# Substitutions in an antibody Fv modelled against Clostridium SinR

A leucine stands out at this site, a hydrophobic side chain on a helix otherwise rich in lysine, arginine and glutamate. It belongs to the target, the HTH-type transcriptional regulator SinR from Clostridium.

Target sequence: MRVKEKRLKRKIKQNELARRVGVSREYIRLIEKGIARNPNNELMKKISDILECSIEELFFSQKEERNNDE

Starting Fv: VH: QVQLPESGPRLVKPSETLSLTCSVSGESITSGNAIWTWIRQHPGKGLEWIGNIFSSGLTLYSPSLKTRLTISIDTSKNQFYLRLNSATAADTAVYYCARDPTYYYRSSAGDYGFAVWGQGTTVTVSS VL: DIVMTQSPLSLPVTPGEPASISCRSSQSSLEPDDPGDADWYLQKPGQSPQLLIYLTSNRASGVPDRFSGSGSGTYFTLKISRVEAEDVGVYYCMQEQNDVYTFGQGTKVEIK

This is the structural model for those sequences.
């Protein structure tokens, strides 16, 4: 859930992120829940730019969610 | 299996701080797989979301409680906490902790929503 | 703030009959292209709430198929095709909108 956490750290509401990216608020919610399958690269880049986080950190970082106690 | 027992004083005097602990077992609170949540239920009434906290310490608060509310986390104890300042009789309720699952991108869906709850603890705010 | 309004607030039922509960969100005009979703919970007497339905229409693990959910936009429905005695309790809808979680006021289902 890196998108939701990073969005909240920047104090951006779901509808504001949706408006800036050009999708519905519900689609942002589905992305944050991991239900929206394969947002295209342009969409991921827009979110990455707005949240100032890499695509890798936002969309592919399952390892951080699995308790990296190393 | 994840369990979320709540604990803390059952009687709180008006104007004092209501303080509760949720002890998480069966899952590491640092896993990043959940947002940890407080919900309450007033006598004879429905459920009210209070707020939640990520393992990073980032919080979300109900707008109606935000000015009095602090939720905190201690990852070394696998616990998260509720503090509600300036308690009034209106804060008398059963308090639950609950687990809000989070999903990483492209994960297989598990259950969404609040599937895991504590047993609840009653707090009375009275003189 | 969103208000979730349930109807009816009290629902006496006879076992074996169908039951239906509705839930409406006050934010009908937020954004025209912003369909919502809702979750449904049951609180049986003396118990903590339990999840029945998530994302409007998906049954949670272990929930019997006599429970179904539907809806879109601001209007959501929970149906029980044939009520059983174990289905008594208070039913709540819930919606998450713009990082706020809001429950309906509850519908008490009881055997008449």
């Amino acid at each position: 859930m890196r998108v939701k956490e990073k969005r909240l750290k920047r104090k951006i509401k779901q509808n504001e992120l949706a408006r800036r990216v050009g999708v519905s608020r519900e689609y942002i919610r589905l992305i944050e829940k991991g239900i929206a399958r394969n947002p295209n690269n342009e969409l991921m880049k827009k979110i990455s730019d707005i949240l100032e986080c890499s695509i890798e950190e936002l969309f592919f970082s399952q390892k951080e969610e699995r308790n990296n106690d190393e | 299996q994840v369990q979320l027992p709540e604990s803390g004083p059952r009687l709180v005097k008006p104007s004092e701080t209501l303080s509760l602990t949720c002890s998480v077992s069966g899952e590491s609170i640092t896993s990043g797989n959940a947002i940890w949540t407080w919900i309450r239920q007033h006598p004879g009434k429905g459920l009210e979301w209070i707020g939640n906290i990520f393992s990073s310490g980032l919080t979300l608060y109900s707008p109606s409680l935000k000015t009095r509310l602090t939720i905190s986390i201690d990852t070394s104890k696998n616990q998260f906490y509720l503090r509600l300042n300036s308690a009034t009789a209106a804060d008398t309720a059963v308090y639950y902790c609950a687990r809000d699952p989070t999903y990483y991108y492209r994960s297989s869906a598990g259950d969404y929503g609040f599937a895991v709850w504590g047993q609840g603890t009653t707090v009375t705010v009275s003189s | 703030d969103i208000v979730m309004t349930q109807s009816p607030l009290s629902l006496p039922v006879t076992p074996g009959e169908p039951a239906s509960i509705s839930c409406r969100s006050s934010q009908s005009s937020l954004e025209p292209d912003d369909p919502g979703d809702a979750d449904w919970y049951l609180q049986k007497p003396g118990q903590s709430p339990q999840l029945l339905i998530y994302l409007t229409s998906n049954r949670a693990s272990g929930v019997p198929d006599r429970f179904s959910g539907s809806g879109s936009g601001t209007y959501f429905t929970l149906k029980i095709s044939r009520v059983e005695a174990e289905d008594v309790g208070v039913y709540y809808c819930m919606q998450e909108q713009n990082d706020v979680y809001t429950f309906g006021q509850g519908t008490k289902v009881e055997i008449k």

Every structure and effect described here comes from computation, not from measurement. Residues are numbered sequentially along each chain, without an antibody numbering scheme. Each round is compared with the parent sequence, the best design up to that point.

## Round 1: heavy Ile35Lys, heavy Arg106Lys, light Glu96Arg

Heavy Ile35Lys and Arg106Lys with light Glu96Arg are predicted to be damaging, and no reliable pose emerges. In the parent, heavy Ile35 (CDR-H1) rests against target Lys4, light Glu96 (CDR-L3) forms salt bridges with target Lys4 and Arg29, and heavy Arg106 (CDR-H3) grazes target Phe60. New positive charges beside Lys4 plausibly turn attraction into repulsion, although no substitution is tested alone.

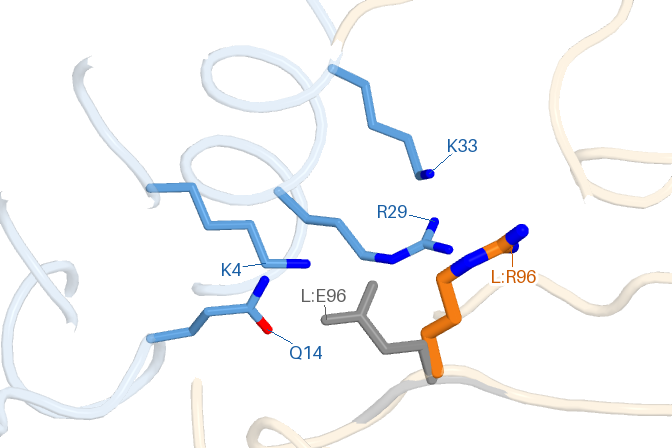
Light Glu96Arg overlaid on the parent pose near target Lys4, Arg29 and Lys33, with the old side chain gray, the new one orange and target residues blue. Each close-up shows one of several predicted models, with close polar atoms joined by dashes; the discussion ignores those that don't recur across predictions.

## Round 2: heavy Leu58Tyr, Tyr103Val, Tyr104Lys

With heavy Leu58Tyr, Tyr103Val and Tyr104Lys, predicted affinity falls and the pose becomes uncertain. Heavy Leu58 (CDR-H2) lies across target Glu5, Leu8 and Lys9, where tyrosine may fit poorly. In CDR-H3, Tyr103 makes a backbone hydrogen bond with target Met1 and leans on Lys33, while Tyr104 meets target Gln62 and Glu65. Any of these changes could be responsible.

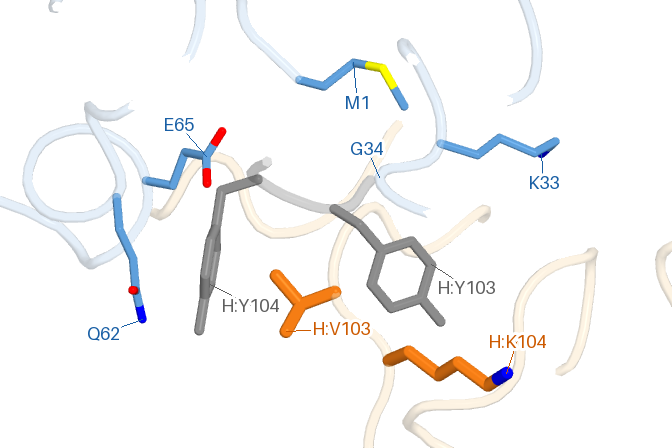
Heavy Tyr103Val and Tyr104Lys overlaid on the parent pose, with target Met1, Lys33, Gln62 and Glu65.

## Round 3: heavy Gly32Leu

Heavy Gly32Leu is predicted to be tolerated, with essentially no change. This CDR-H1 glycine has no steady contact, whereas leucine reaches target Lys63. Heavy Tyr104 also gains contact with target Ser61, and light Glu96 a salt bridge with target Lys33. These additions bring no net gain, and the parent is kept.

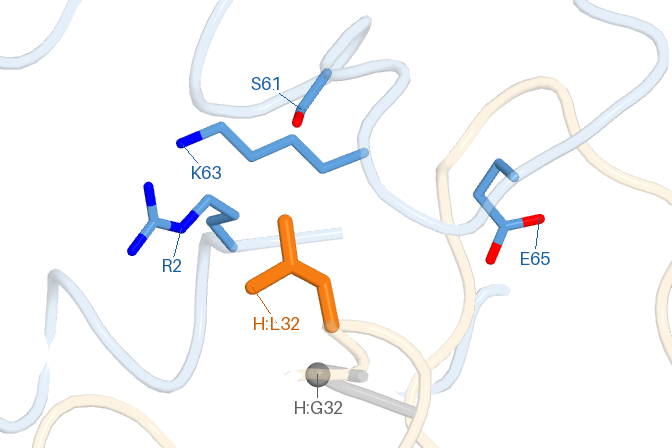
Heavy Gly32Leu with target Arg2, Ser61, Lys63 and Glu65.

## Round 4: heavy Phe54Tyr

Heavy Phe54Tyr is expected to hurt. The CDR-H2 phenylalanine sits against target Lys4, Glu5 and Leu8, and the variant cannot be placed with confidence. Tyrosine adds only a hydroxyl, which suggests that a polar group is poorly accommodated against the leucine and the aliphatic stems of its neighbours.

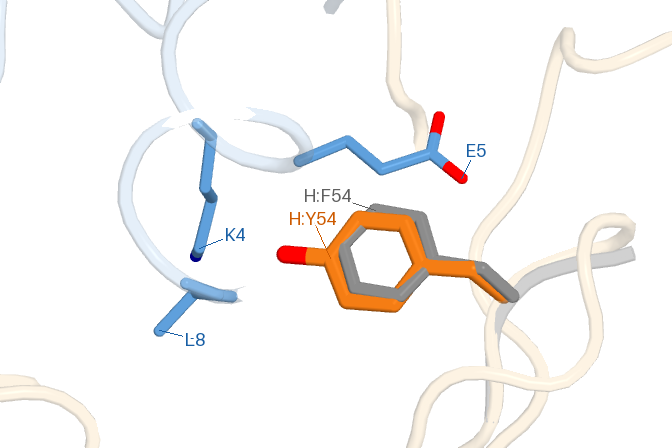
Heavy Phe54Tyr overlaid on the parent pose, with target Lys4, Glu5 and Leu8.

## Round 5: heavy Leu60Phe

The heavy Leu60Phe variant is expected to be a weaker binder and has no dependable pose. Heavy Leu60, in CDR-H2, contacts target Leu8. Phenylalanine is also hydrophobic, so its larger, flatter shape is the likely difficulty.

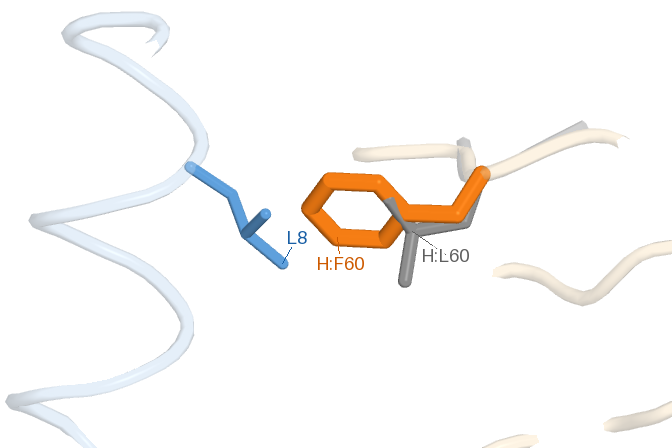
Heavy Leu60Phe overlaid on the parent pose beside target Leu8.

## Round 6: heavy Ser56Ala

Heavy Ser56Ala is predicted to be harmful, leaving the complex poorly defined. This CDR-H2 serine hydrogen-bonds to target Glu5. Alanine lacks the hydroxyl, so the glutamate probably loses a polar partner amid the surrounding hydrophobic contacts.

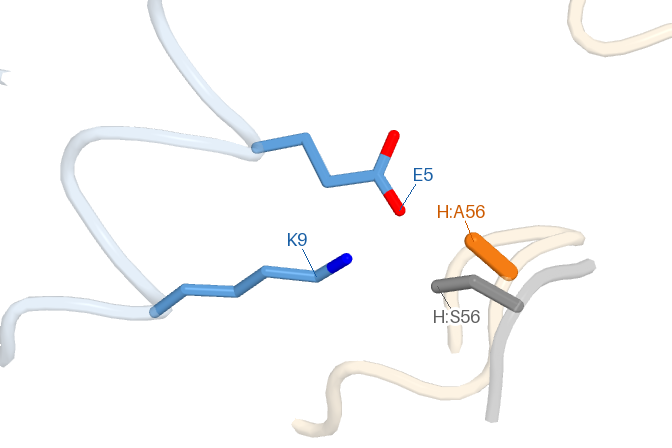
Heavy Ser56Ala overlaid on the parent pose, with target Glu5 and Lys9.

## Round 7: heavy Gly32Glu, light Asp99Ser

Predicted affinity falls when heavy Gly32Glu is paired with light Asp99Ser, and the placement is unreliable. Light Asp99 (CDR-L3) forms a salt bridge with target Arg7 and touches Leu8. Serine cannot supply that charge, a plausible cause, though glutamate at the previously non-contacting heavy position 32 may contribute.

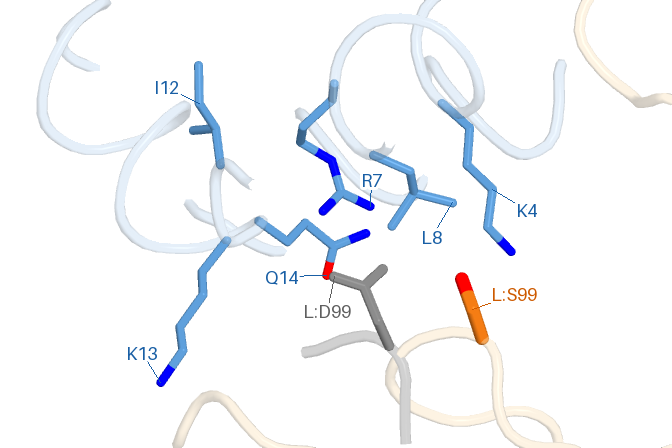
Light Asp99Ser with target Lys4, Arg7, Leu8 and Gln14.

## Round 8: heavy Phe54Arg

Heavy Phe54Arg is predicted to be damaging, again without a trustworthy pose. Arginine could in principle pair with target Glu5, but it removes the ring covering target Leu8 and brings positive charge near Lys4. Together with round 4, this suggests a preference for a hydrophobic face here.

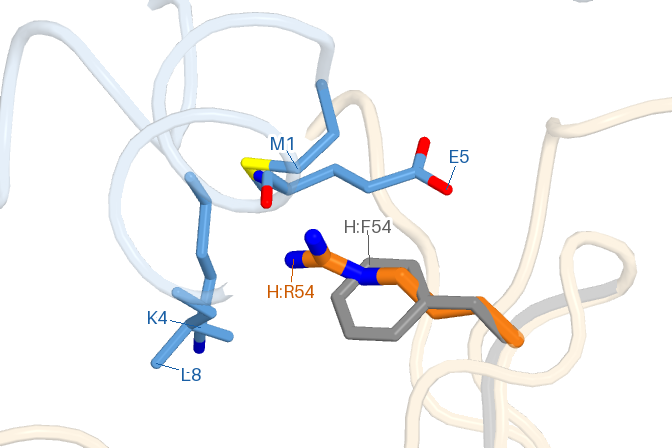
Heavy Phe54Arg overlaid on the parent pose, with target Lys4, Glu5 and Leu8.

## Round 9: heavy Tyr105Val, light Leu55Ile, light Glu96Gln

Heavy Tyr105Val with light Leu55Ile and Glu96Gln is expected to hurt, and no clear binding mode results. In the parent, heavy Tyr105 (CDR-H3) lies against target Phe59 and Phe60, and light Leu55 (CDR-L2) against target Lys33 and Ile35. Valine gives up aromatic surface, and glutamine removes the charge that pairs with target Lys4 and Arg29. The individual effects cannot be separated.

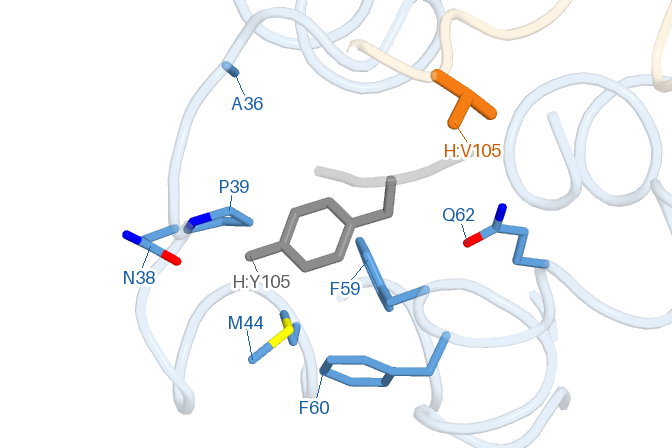
Heavy Tyr105Val overlaid on the parent pose, with target Phe59, Phe60 and Gln62.

## Round 10: heavy Gly32Lys, light Pro35Leu

Combining heavy Gly32Lys with light Pro35Leu gives what is expected to be a weaker binder, of uncertain pose. Light Pro35 (CDR-L1) abuts target Glu26 and may shape the loop that presents light Asp34 and Asp37 to target arginines. Heavy position 32 accepts leucine, but that does not rule out a cost from lysine.

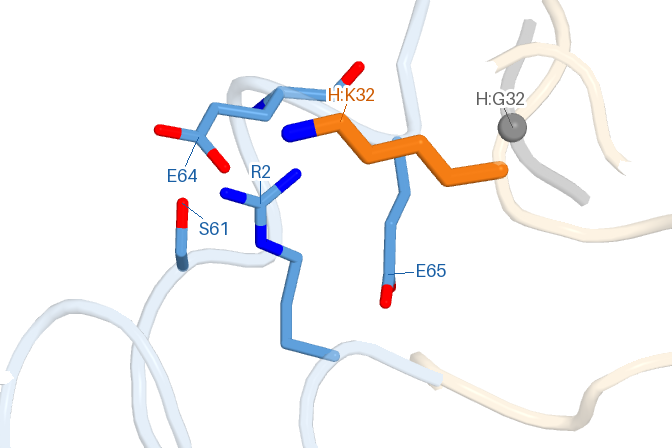
Heavy Gly32Lys overlaid on the parent pose, with target Arg2, Glu64 and Glu65.

## Round 11: heavy Thr30His, light Pro35Asn, light Asp99Leu

Heavy Thr30His, light Pro35Asn and light Asp99Leu are together predicted to be harmful, with no convincing pose. Heavy Thr30 (CDR-H1) only brushes target Glu64. The light-chain changes seem likelier causes, since they remove both the proline beside target Glu26 and the charge paired with Arg7.

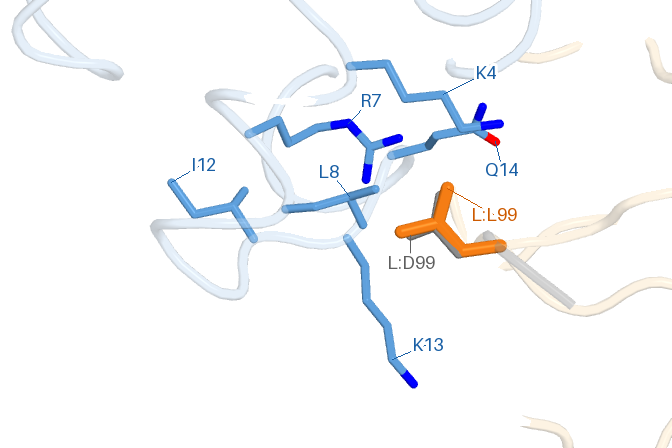
Light Asp99Leu overlaid on the parent pose, with target Arg7, Leu8 and Gln14.

## Round 12: heavy Ser56Glu, Tyr103Trp, Arg106Lys

Heavy Ser56Glu, Tyr103Trp and Arg106Lys lower predicted affinity and leave the pose in doubt. Glutamate replaces the hydrogen-bond partner of target Glu5 with a like charge, which may be enough to explain the result. Tryptophan also adds bulk near target Met1 and Lys33, while the lysine alters only a marginal contact with target Phe60.

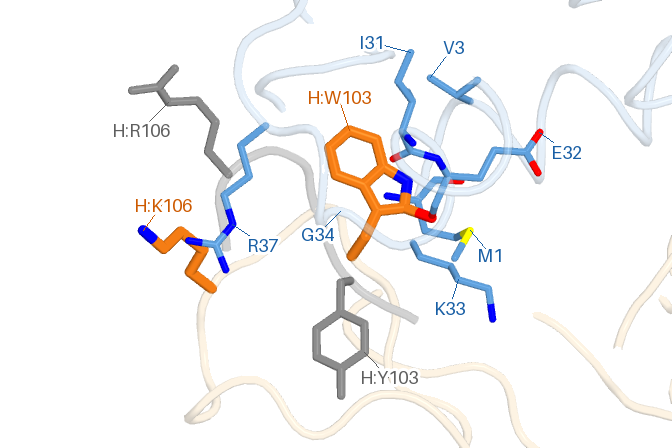
Heavy Tyr103Trp and Arg106Lys with target Met1, Lys33 and Arg37.

## Round 13: heavy Ser31Asp, Asn33Thr, Tyr103Asp

Heavy Ser31Asp, Asn33Thr and Tyr103Asp are predicted to be advantageous. In CDR-H1, position 31 trades glancing contacts with target Glu64 and Glu65 for one with Arg66, and position 33 loses its faint touch on Glu65. Heavy Asp103 holds neither of the tyrosine's contacts with target Met1 and Lys33 steadily. Elsewhere, light Glu96 gains a salt bridge with target Lys33, and light Asp34 no longer sits close to the like-charged target Glu26.

Added negative charge may suit this basic target, but the contacts explain the gain only partly, since the same salt bridge appears without benefit in round 3. All three substitutions enter the parent sequence.

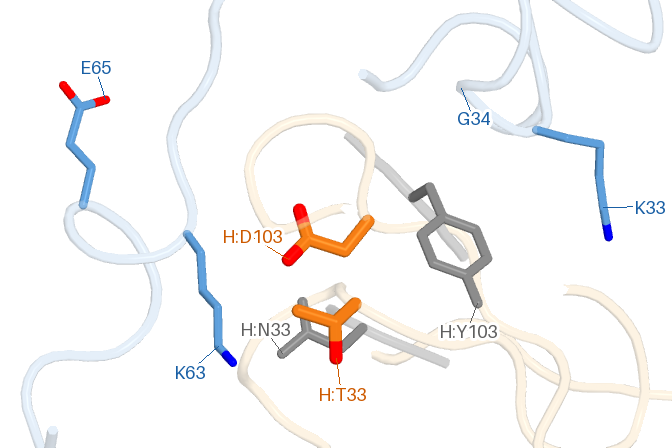
Heavy Tyr103Asp and Asn33Thr with target Lys33, Lys63 and Glu65.

## Round 14: light Leu55Met

Light Leu55Met is expected to hurt, and the variant lacks a well-defined pose. In the current parent, the leucine contacts target Ile35. Methionine is longer and more flexible, and may fit this hydrophobic spot less snugly than a branched side chain.

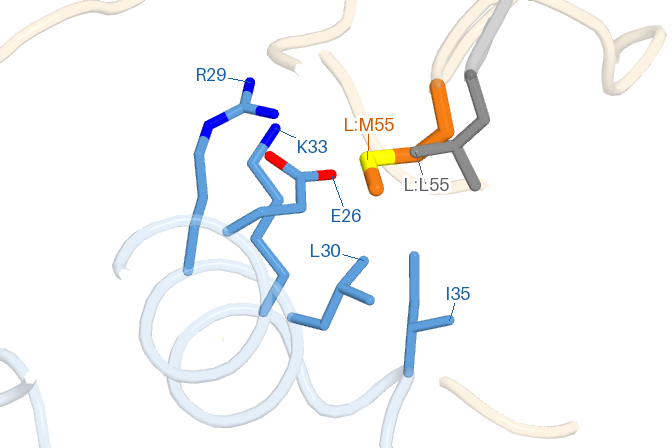
Light Leu55Met with target Leu30, Lys33 and Ile35.

## Round 15: heavy Phe54Trp, heavy Tyr104Leu, light Gly36Asp

Heavy Phe54Trp and Tyr104Leu with light Gly36Asp are predicted to be harmless, leaving the outcome about level. Tryptophan keeps the contacts with target Lys4, Glu5 and Leu8, so a larger, mostly hydrophobic ring appears to fit. Heavy Tyr104, which in this parent touches target Met1 and Glu32 through Gly34 and hydrogen-bonds to the Glu32 backbone, gives way to a leucine that just reaches Lys33.

Light Asp36 (CDR-L1) turns the glycine's slight contacts into a salt bridge with target Arg25, but lies near the like-charged Glu26. Heavy Asp100 loses its salt bridge with target Lys33, and light Gln97 its contact with Arg25. Gains and losses may cancel, and the parent is retained.

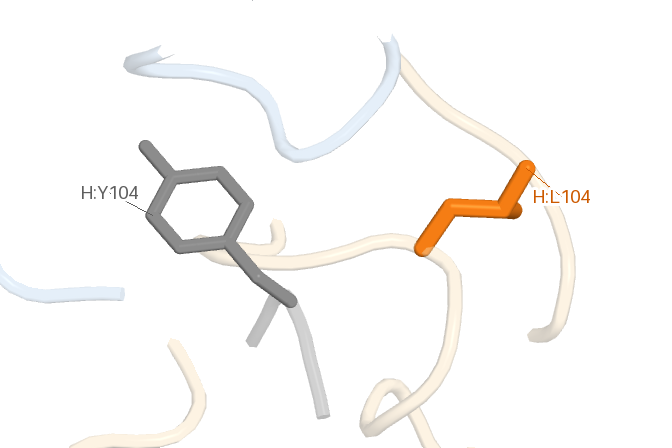
Heavy Tyr104Leu, with the parent overlaid on the new pose and no target residue near enough to draw.

## Round 16: light Leu55Ile

Light Leu55Ile on its own is predicted to be helpful. Isoleucine keeps the contact with target Ile35 and adds Leu30, so its branching appears to suit this patch. The gain comes even though light Asp34 again lies near target Glu26. The loss in round 9 therefore probably stems from the accompanying substitutions, although the parent differs. The isoleucine is carried forward.

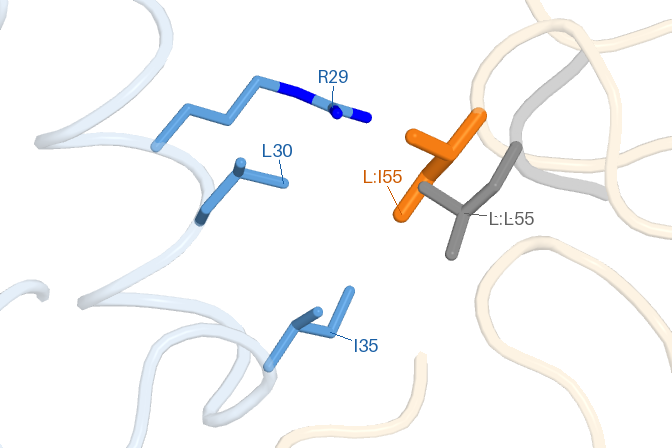
Light Leu55Ile with target Arg29, Leu30 and Ile35.

## Round 17: heavy Ser107Arg, light Gln97Ile

With heavy Ser107Arg and light Gln97Ile, predicted affinity rises. Heavy Ser107 (CDR-H3) skims target Arg37, whereas the arginine has no steady partner. Light Ile97 (CDR-L3) contacts target Arg25 as glutamine does, perhaps matching its aliphatic stem better.

Light Leu30 now also meets target Arg25, light Asp37 settles against target Arg29, and light Asn98 hydrogen-bonds to the backbone of target Gln14. Heavy Tyr112 loses contact with target Lys33. Closer light-chain packing may underlie the gain, but neither substitution is isolated. Both are kept.

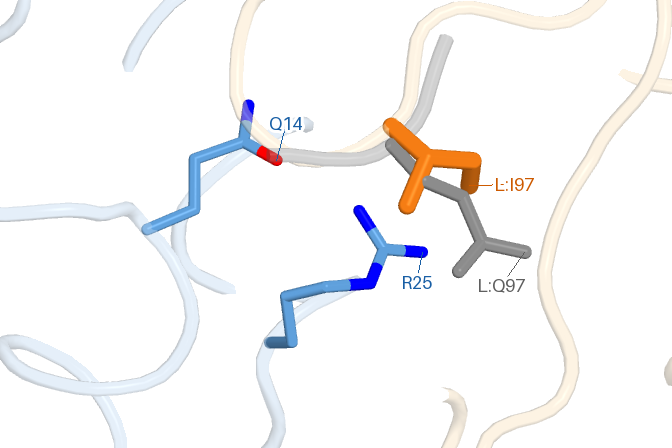
Light Gln97Ile with target Gln14 and Arg25.

## The resulting design

The best design carries heavy Ser31Asp, Asn33Thr, Tyr103Asp and Ser107Arg, with light Leu55Ile and Gln97Ile. It is expected to be a much stronger binder than the starting Fv, though its modelled interface is only moderately confident.

Final Fv: VH: QVQLPESGPRLVKPSETLSLTCSVSGESITDGTAIWTWIRQHPGKGLEWIGNIFSSGLTLYSPSLKTRLTISIDTSKNQFYLRLNSATAADTAVYYCARDPTDYYRRSAGDYGFAVWGQGTTVTVSS VL: DIVMTQSPLSLPVTPGEPASISCRSSQSSLEPDDPGDADWYLQKPGQSPQLLIYITSNRASGVPDRFSGSGSGTYFTLKISRVEAEDVGVYYCMQEINDVYTFGQGTKVEIK

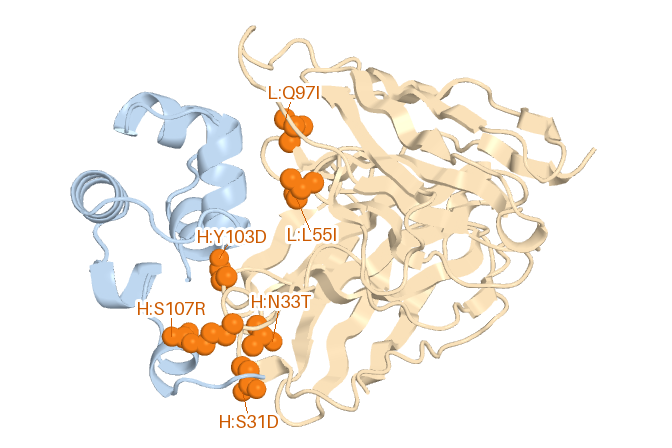
The whole final complex, with the target pale blue, the binder pale orange and side chains that differ from the start as orange spheres.

## What the target wants from a binder

The predictions favor hydrophobic cover for the target helix around Leu8: a largely nonpolar aromatic ring at heavy 54, leucines at heavy 58 and 60, and heavy Ser56 to hydrogen-bond with target Glu5. Light Ile55 suits the second hydrophobic patch, target Leu30 and Ile35.

Around these patches, the favored design meets basic residues with acids. Light Glu96 pairs with target Lys4 and Arg29, light Asp99 with Arg7, light Asp34 with Arg25, light Asp37 with Arg29, and heavy Asp100 with Lys33. Heavy Asp103 makes a backbone hydrogen bond with target Met1 in the final model.

Single substitutions argue against tyrosine or arginine at heavy 54, alanine at heavy 56, phenylalanine at heavy 60 and methionine at light 55. Combined substitutions suggest, less firmly, avoiding positive charge near target Lys4 and preserving light Pro35, Glu96 and Asp99.